The target is a bacterial radical SAM core domain-containing protein.

Target sequence: MADQKITISTAGYLPGLERWKNEMPDVNIALSLHSPIKEKRDKLIPINKRYPLEEVLKYVQAIPEGKNRFVTYEYLLIQDFNDSDEDAHLTGKLLEGKNAYVSLIPFNPYPGTEYQRPELKTVENFKAILDSYQIPTLIRATKGDEILAACGQLNSLSVPRQSQL

Starting binder: STFFFDFFLFDKKILIEHFKKTTDDGYIIDVLFFYDDEEDELTVPILVQNKKTGKPKAVILDIPASAEDDQIFDVVEQAVQNLIDEQ

In silico complex, binder last:
Amino acid sequence: MADQKITISTAGYLPGLERWKNEMPDVNIALSLHSPIKEKRDKLIPINKRYPLEEVLKYVQAIPEGKNRFVTYEYLLIQDFNDSDEDAHLTGKLLEGKNAYVSLIPFNPYPGTEYQRPELKTVENFKAILDSYQIPTLIRATKGDEILAACGQLNSLSVPRQSQL
Amino acid sequence: STFFFDFFLFDKKILIEHFKKTTDDGYIIDVLFFYDDEEDELTVPILVQNKKTGKPKAVILDIPASAEDDQIFDVVEQAVQNLIDEQ
């Protein structure tokens, strides 16, 4: 049987997680968390309304069962939205003891958005709070390098498009 | 840019999952699910690349999200296999 290397980056599309779990004894999973608070997460990740975070966490944290494996949780920090001390403490409590890495990504504004990038001191304080829960936390400039690569290849091709079902 | 993090947009849909698989026999497979919750529609670009030749092949599927989960993934998996077979 061929060795396979599998990476899943998900915002919580549960049917995808359920479908792939049986084909992948070893999988690297990244979850777009962005907030532990339903009302905030619903605004950033509309699929949260269909598959709530609590259900998504059940699958994500069960997949590496029986192995000392880590799940990366991605957290997009947005000024005055999800970057408070309370947000950090709730995130810490959610992930403490769950074999979690956190990737903190300060928001990169684009024209037309109302959202803003937090100040560096706020980002570093958020990291310090998560560190206090023993959650390894890195500040990153961007995420999705593999997604950008795939999209770039798709844009460079003449790709047929098909309606199904 | 309008593609920050999980806000990557394609056809006004937002990315909700990226599955990437690299096989020992030399294929790189990317499956991306883009979702529009107003229309309840999926757009699924699939990219298969042979690592030795470096030449990719791709297809984009449009699928109603209301379809049965098993049917959605059967169609996606068949499209992946068709692209592999074209290599």

Nothing here is measured in a lab: every structure and every effect is a computed prediction.

Problem: What do F8→K in strand 1, L32→M in strand 3 and D74→N in the helix do to the starting binder?

Solution: Predicted binding is about the same, so the start remains the parent sequence. K8 gives up phenylalanine's contacts with target I147 and L148, and N74 loses a salt bridge to target R19, while M32 settles against target A150. Losses and gains may offset each other.

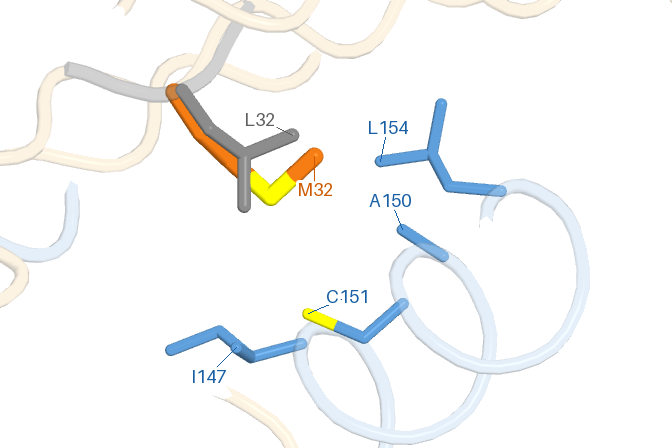
L32→M near target I147, A150, C151 and L154, with the old side chain gray, the new one orange and target residues blue. Only one of the repeated predictions is pictured each time, with dashes for its possible hydrogen bonds; the discussion ignores those that don't recur across predictions.

Problem: How does a design with E17→L, K21→R and T22→S, all in strand 2, fare?

Solution: It is predicted to bind more tightly and becomes the parent sequence. Binder L17 trades glutamate's hydrogen bonds to target T10 and W20 for nonpolar contact with both, still touching target Y13 and G16. The other two positions keep their contacts. Removing a charge from aromatic surroundings plausibly helps, though no edit is tested alone.

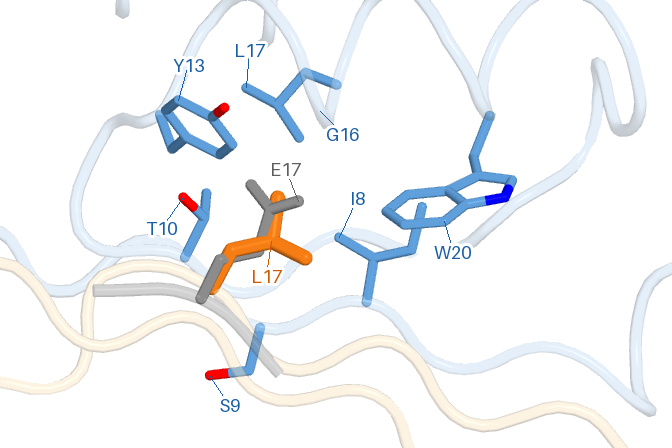
E17→L among target I8, T10, Y13, G16 and W20.

Problem: What follows from F19→V and K20→N in the same strand?

Solution: The modelled interface improves, and both edits carry forward. The smaller V19 leaves target I6 but keeps I8 and W20, and binder R21 now reaches that tryptophan too. N20 retains the backbone hydrogen bond to target T7. The paired strands may fit more comfortably, but the credit cannot be divided.

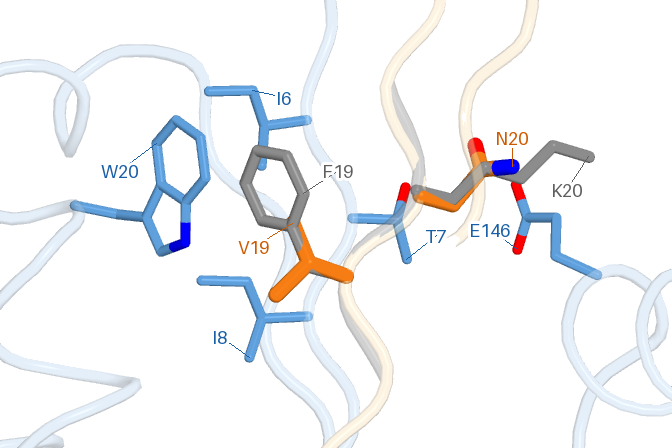
F19→V and K20→N beside target I6, T7, I8, W20 and E146.

Problem: What is the effect of F7→W in the binder's N-terminal loop?

Solution: The design is on a par with the parent sequence in silico and is set aside. F7 touches target L44, L76, F107 and Y115, whereas W7 keeps only L76. The phenylalanine's broad contact apparently contributes little.

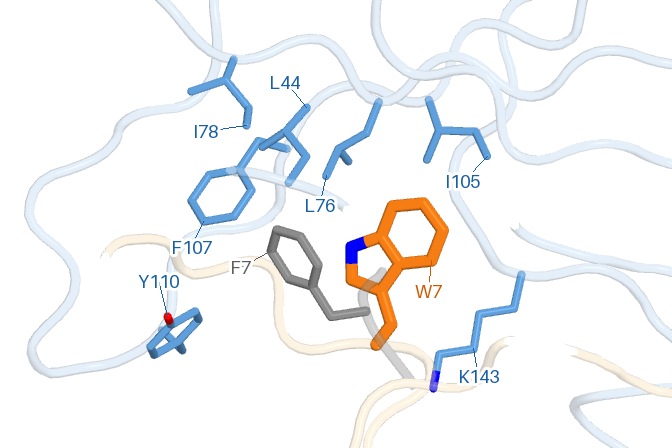
F7→W with target L44, L76, F107 and Y110.

Problem: How does I16→M in strand 2 affect the design?

Solution: The edit is predicted to impair binding and is dropped. Both residues make backbone hydrogen bonds with target T10 and A11 and lie against target Y13 and I47, so the contacts do not explain the result. Isoleucine's beta-branched shape may support the strand better.

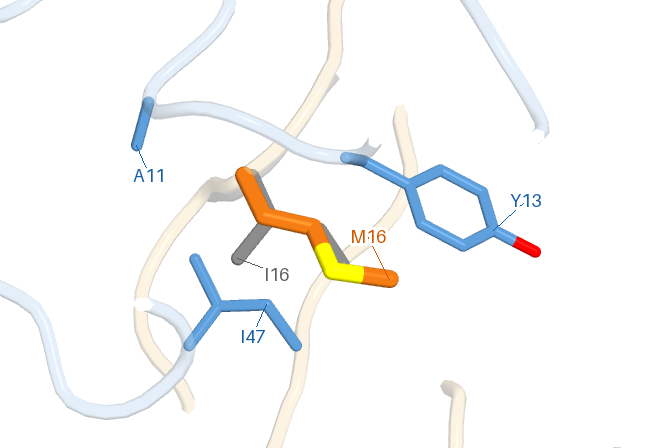
I16→M next to target A11, Y13 and I47.

Problem: What happens with Y35→D in strand 3?

Solution: The modelled interaction gets much weaker, and the parent sequence stands. Y35 rests against target I47, but the variant cannot be placed reliably, so its contacts are unknown. A short, charged aspartate is probably a poor substitute for a ring covering a hydrophobic side chain.

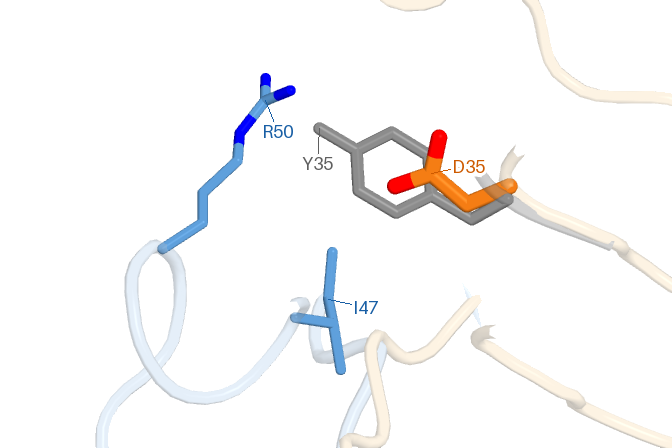
Y35→D near target I47 and R50, with the variant laid onto the parent's pose.

Problem: What comes of pairing L42→W with L47→S in strand 4?

Solution: This design underperforms by a wide margin in silico and is discarded. W42 makes fuller contact with target Y13 and reaches target I47, while S47 loses leucine's hold on target A150 and Q153. Lost hydrophobic contact, crowding by the tryptophan or both could be responsible.

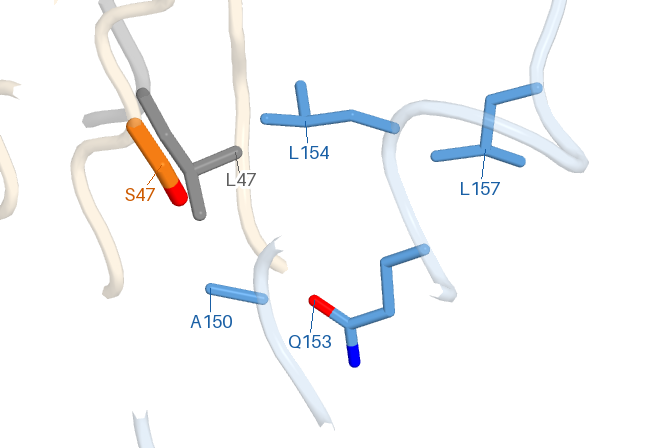
L47→S opposite target A150, Q153, L154 and L157.

Problem: Back in the N-terminal loop, how does F7→M do?

Solution: It outperforms the parent sequence in silico and is kept. M7 merely grazes target L76, giving up the ring's contacts with target L44, F107 and Y115. The contacts do not account for the gain; perhaps a flexible nonpolar side chain lets the loop sit more easily.

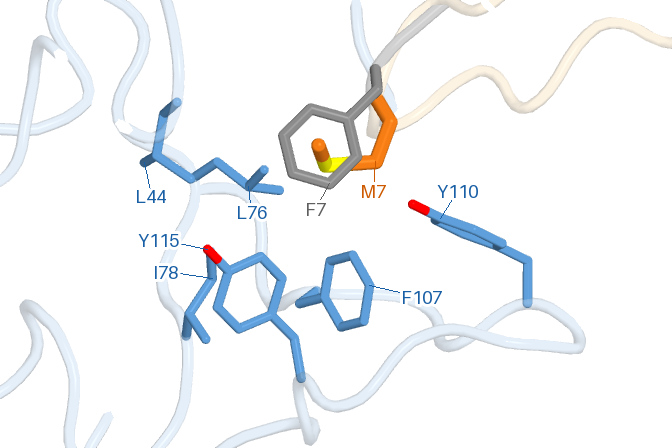
F7→M with target L44, L76, F107 and Y115.

Problem: What do the loop edits F4→V and D24→H do together with P64→Q in strand 5?

Solution: The modelled interface deteriorates, so none is retained. V4 nearly loses touch with target Y110, as Q64 does with target L165. H24 removes a like-charge pairing with target D3 but also loses the backbone hydrogen bond to it. Any of these loosened contacts could matter.

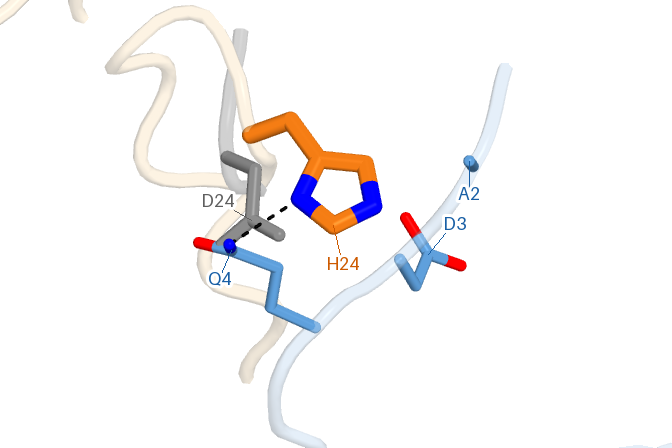
D24→H beside target A2, D3 and Q4.

Problem: How does the binder respond to F3→T in the N-terminal loop and F73→L in the helix?

Solution: It is predicted to bind far more weakly, and both phenylalanines stay. T3 loses the ring's contacts with target C151 and N155. L73 still meets target P15, G16 and R19 and adds W20. The contacts point toward position 3, but the edits are not separated.

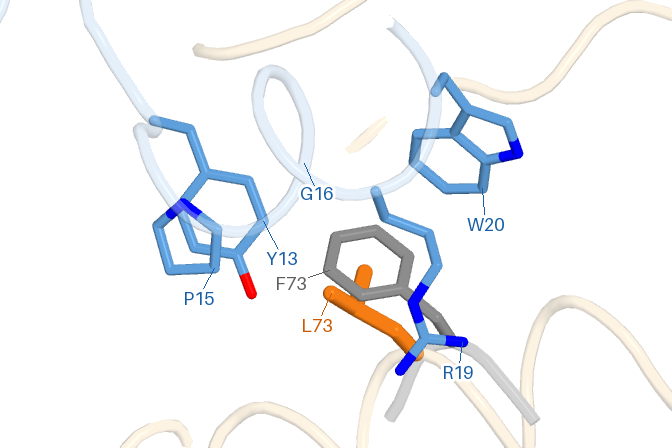
F73→L against target Y13, P15, G16, R19 and W20.

Problem: What results from D40→G in strand 4 with V75→T in the helix?

Solution: The modelled interaction gets weaker, leaving the parent sequence in place. G40 cannot form aspartate's salt bridge with target R50, and binder Y35 loses its hydrogen bond to the same arginine. T75 keeps target Q164 but lets go of L165. The losses around the arginine are a plausible cause.

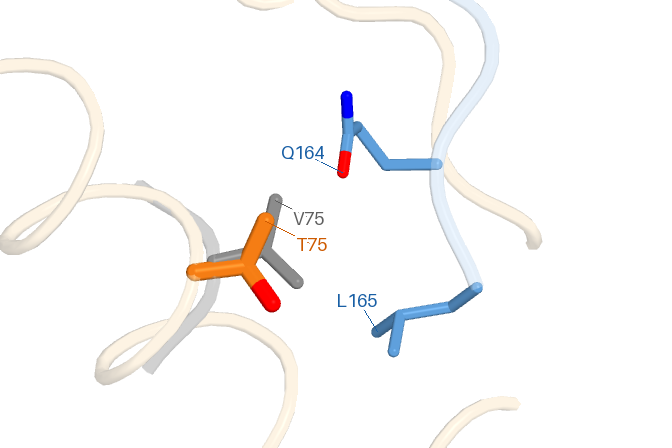
V75→T near target Q164 and L165.

Problem: What does M7→N do in the N-terminal loop?

Solution: Binding is predicted to be weaker, so methionine stays. Where M7 only brushes target L76, N7 touches target F107 and Y110 and hydrogen-bonds to the backbone of target N108. However, binder D6 and F8 lose target L76 and I47's counterpart in this region, I147, respectively, suggesting that the new polar contact pulls the loop away from other partners.

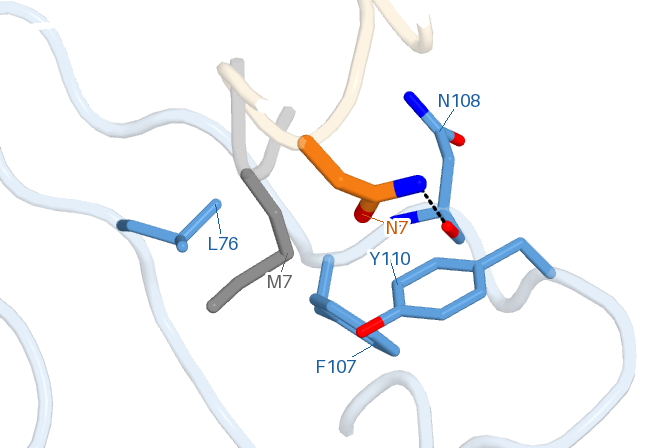
M7→N among target L76, F107, N108 and Y110.

Problem: How does the helix edit V75→A fare alone?

Solution: Predicted binding holds steady, and the edit is not adopted. Valine touches target Q164 and L165, while alanine hardly reaches Q164. These contacts seem dispensable, which casts suspicion on D40→G in the earlier pair, although threonine may carry its own cost.

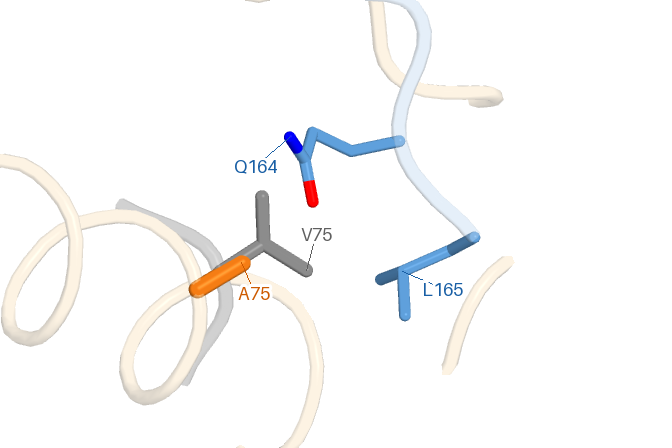
V75→A near target Q164 and L165.

Problem: What about I60→V in strand 5 with D69→S in the helix?

Solution: The modelled interaction is about as strong as before, and the parent sequence is unchanged. V60 preserves the contacts with target V159 and R161 and the backbone hydrogen bonds to target P160 and Q162, as suits another beta-branched residue. S69 still meets target P15.

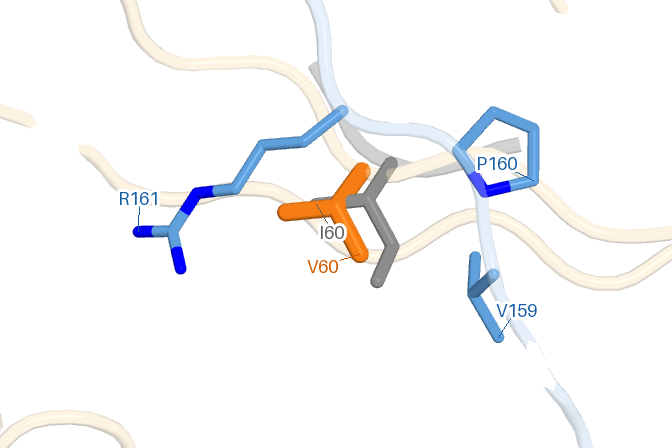
I60→V alongside target V159, P160 and R161.

Problem: What is the combined effect of K13→R in strand 2, Q49→M in strand 4 and E77→Q in the helix?

Solution: The modelled interface deteriorates sharply, and all three are dropped. Position 13 remains a positive charge near target R161, and position 49 still only skims target Q153. The clearest change is that neutral Q77 loses the salt bridge to target R19, a likely but unproven cause.

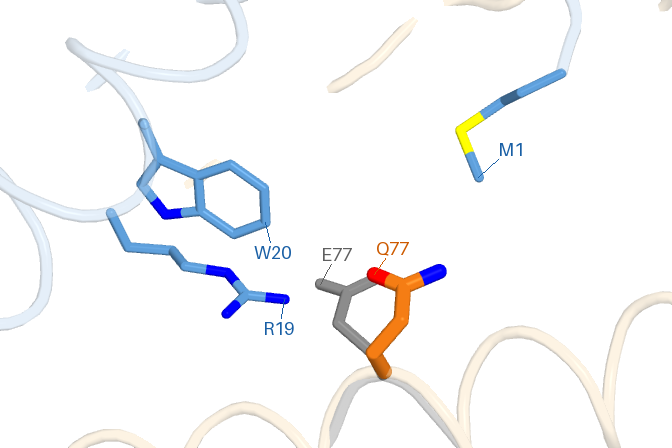
E77→Q with target M1, R19 and W20.

Problem: How does a design with D62→S in strand 5 and D69→N in the helix compare?

Solution: It underperforms severely in silico and is not kept. In the parent sequence, D62 forms a salt bridge with target R161 and backbone hydrogen bonds with target Q162 and Q164, while D69 touches target P15. The variant yields no trustworthy binding arrangement. Since serine was tolerated at position 69 alongside I60→V, losing D62 is the likelier cause.

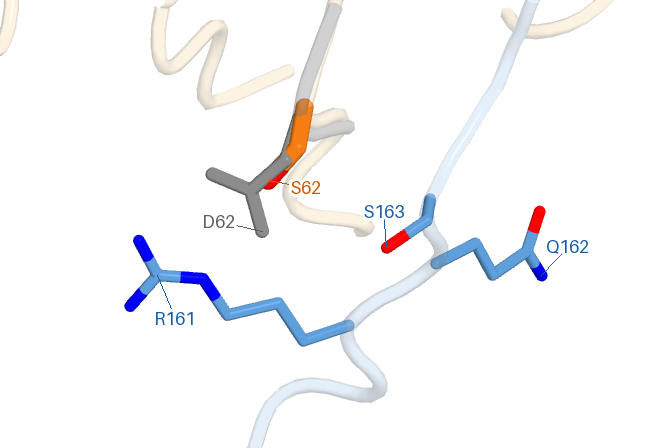
D62→S beside target R161, Q162 and S163, with the variant laid onto the parent's pose.

Problem: What does I63→A in strand 5 change?

Solution: It is predicted to impair binding greatly, so isoleucine remains. I63 only grazes target Q164 and L165, and A63 has no lasting target contact. Yet the binder shifts, and its F4, D6 and R21 lose target Y110, L76 and W20, respectively. I63 may brace the binder's own fold.

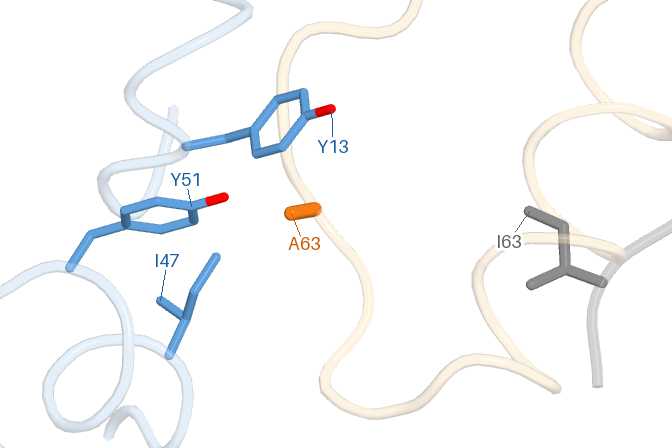
I63→A with target Y13, I47 and Y51, the old binder laid onto the new pose.

Problem: What happens when D62→Y in strand 5 accompanies F73→M in the helix?

Solution: Much weaker binding is predicted, and neither edit carries forward. Y62 keeps the backbone pairing but replaces the salt bridge to target R161 with a hydrogen bond. M73, like phenylalanine, meets target P15, G16 and R19. The lost charge is again suspect, though the lost ring may also count.

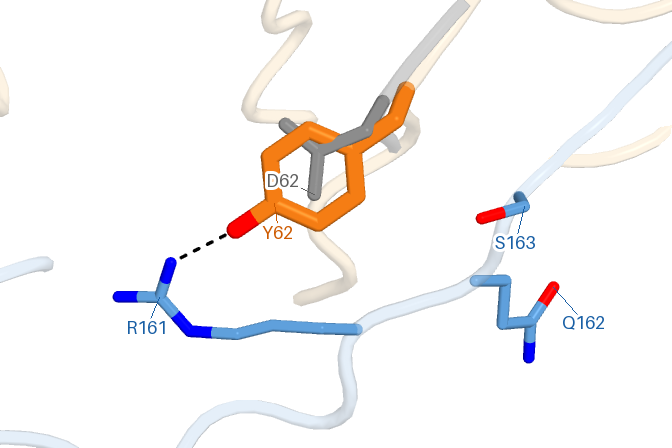
D62→Y beside target R161, Q162 and S163.

The best design overall carries F7→M, E17→L, F19→V, K20→N, K21→R and T22→S, and it is predicted to bind far more tightly than the start.

Final binder: STFFFDMFLFDKKILILHVNRSTDDGYIIDVLFFYDDEEDELTVPILVQNKKTGKPKAVILDIPASAEDDQIFDVVEQAVQNLIDEQ

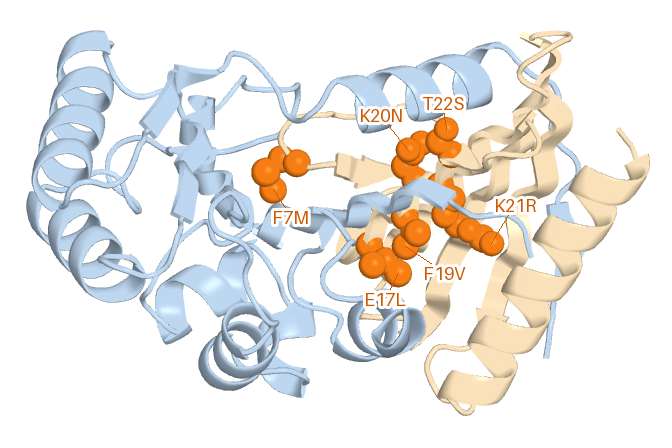
The final complex, with the target pale blue, the binder pale orange and side chains that differ from the start as orange spheres.

The predictions favor a binder that pairs backbones with both ends of the target: strand 2 along target K5 to A11, and strand 5 along target P160 to Q164. In strand 2, they prefer isoleucine to methionine at 16 and favor moderate-sized hydrophobic residues at 17 and 19, although those two arrived with other edits. At loop position 7, methionine does better than a ring or asparagine despite touching less of the target.

Around these strands, the predictions favor keeping the binder's aromatic Y35 against target I47 and a bulky hydrophobic I63. Combined edits suggest, less firmly, keeping acidic D40, D62 and E77 opposite target R50, R161 and R19, respectively, along with the binder's hydrophobic F3, L47 and F73. Binder positions 60, 69 and 75 tolerate smaller side chains. The edits to avoid are those that neutralize these three acids, shrink the hydrophobic supports or make those supports polar.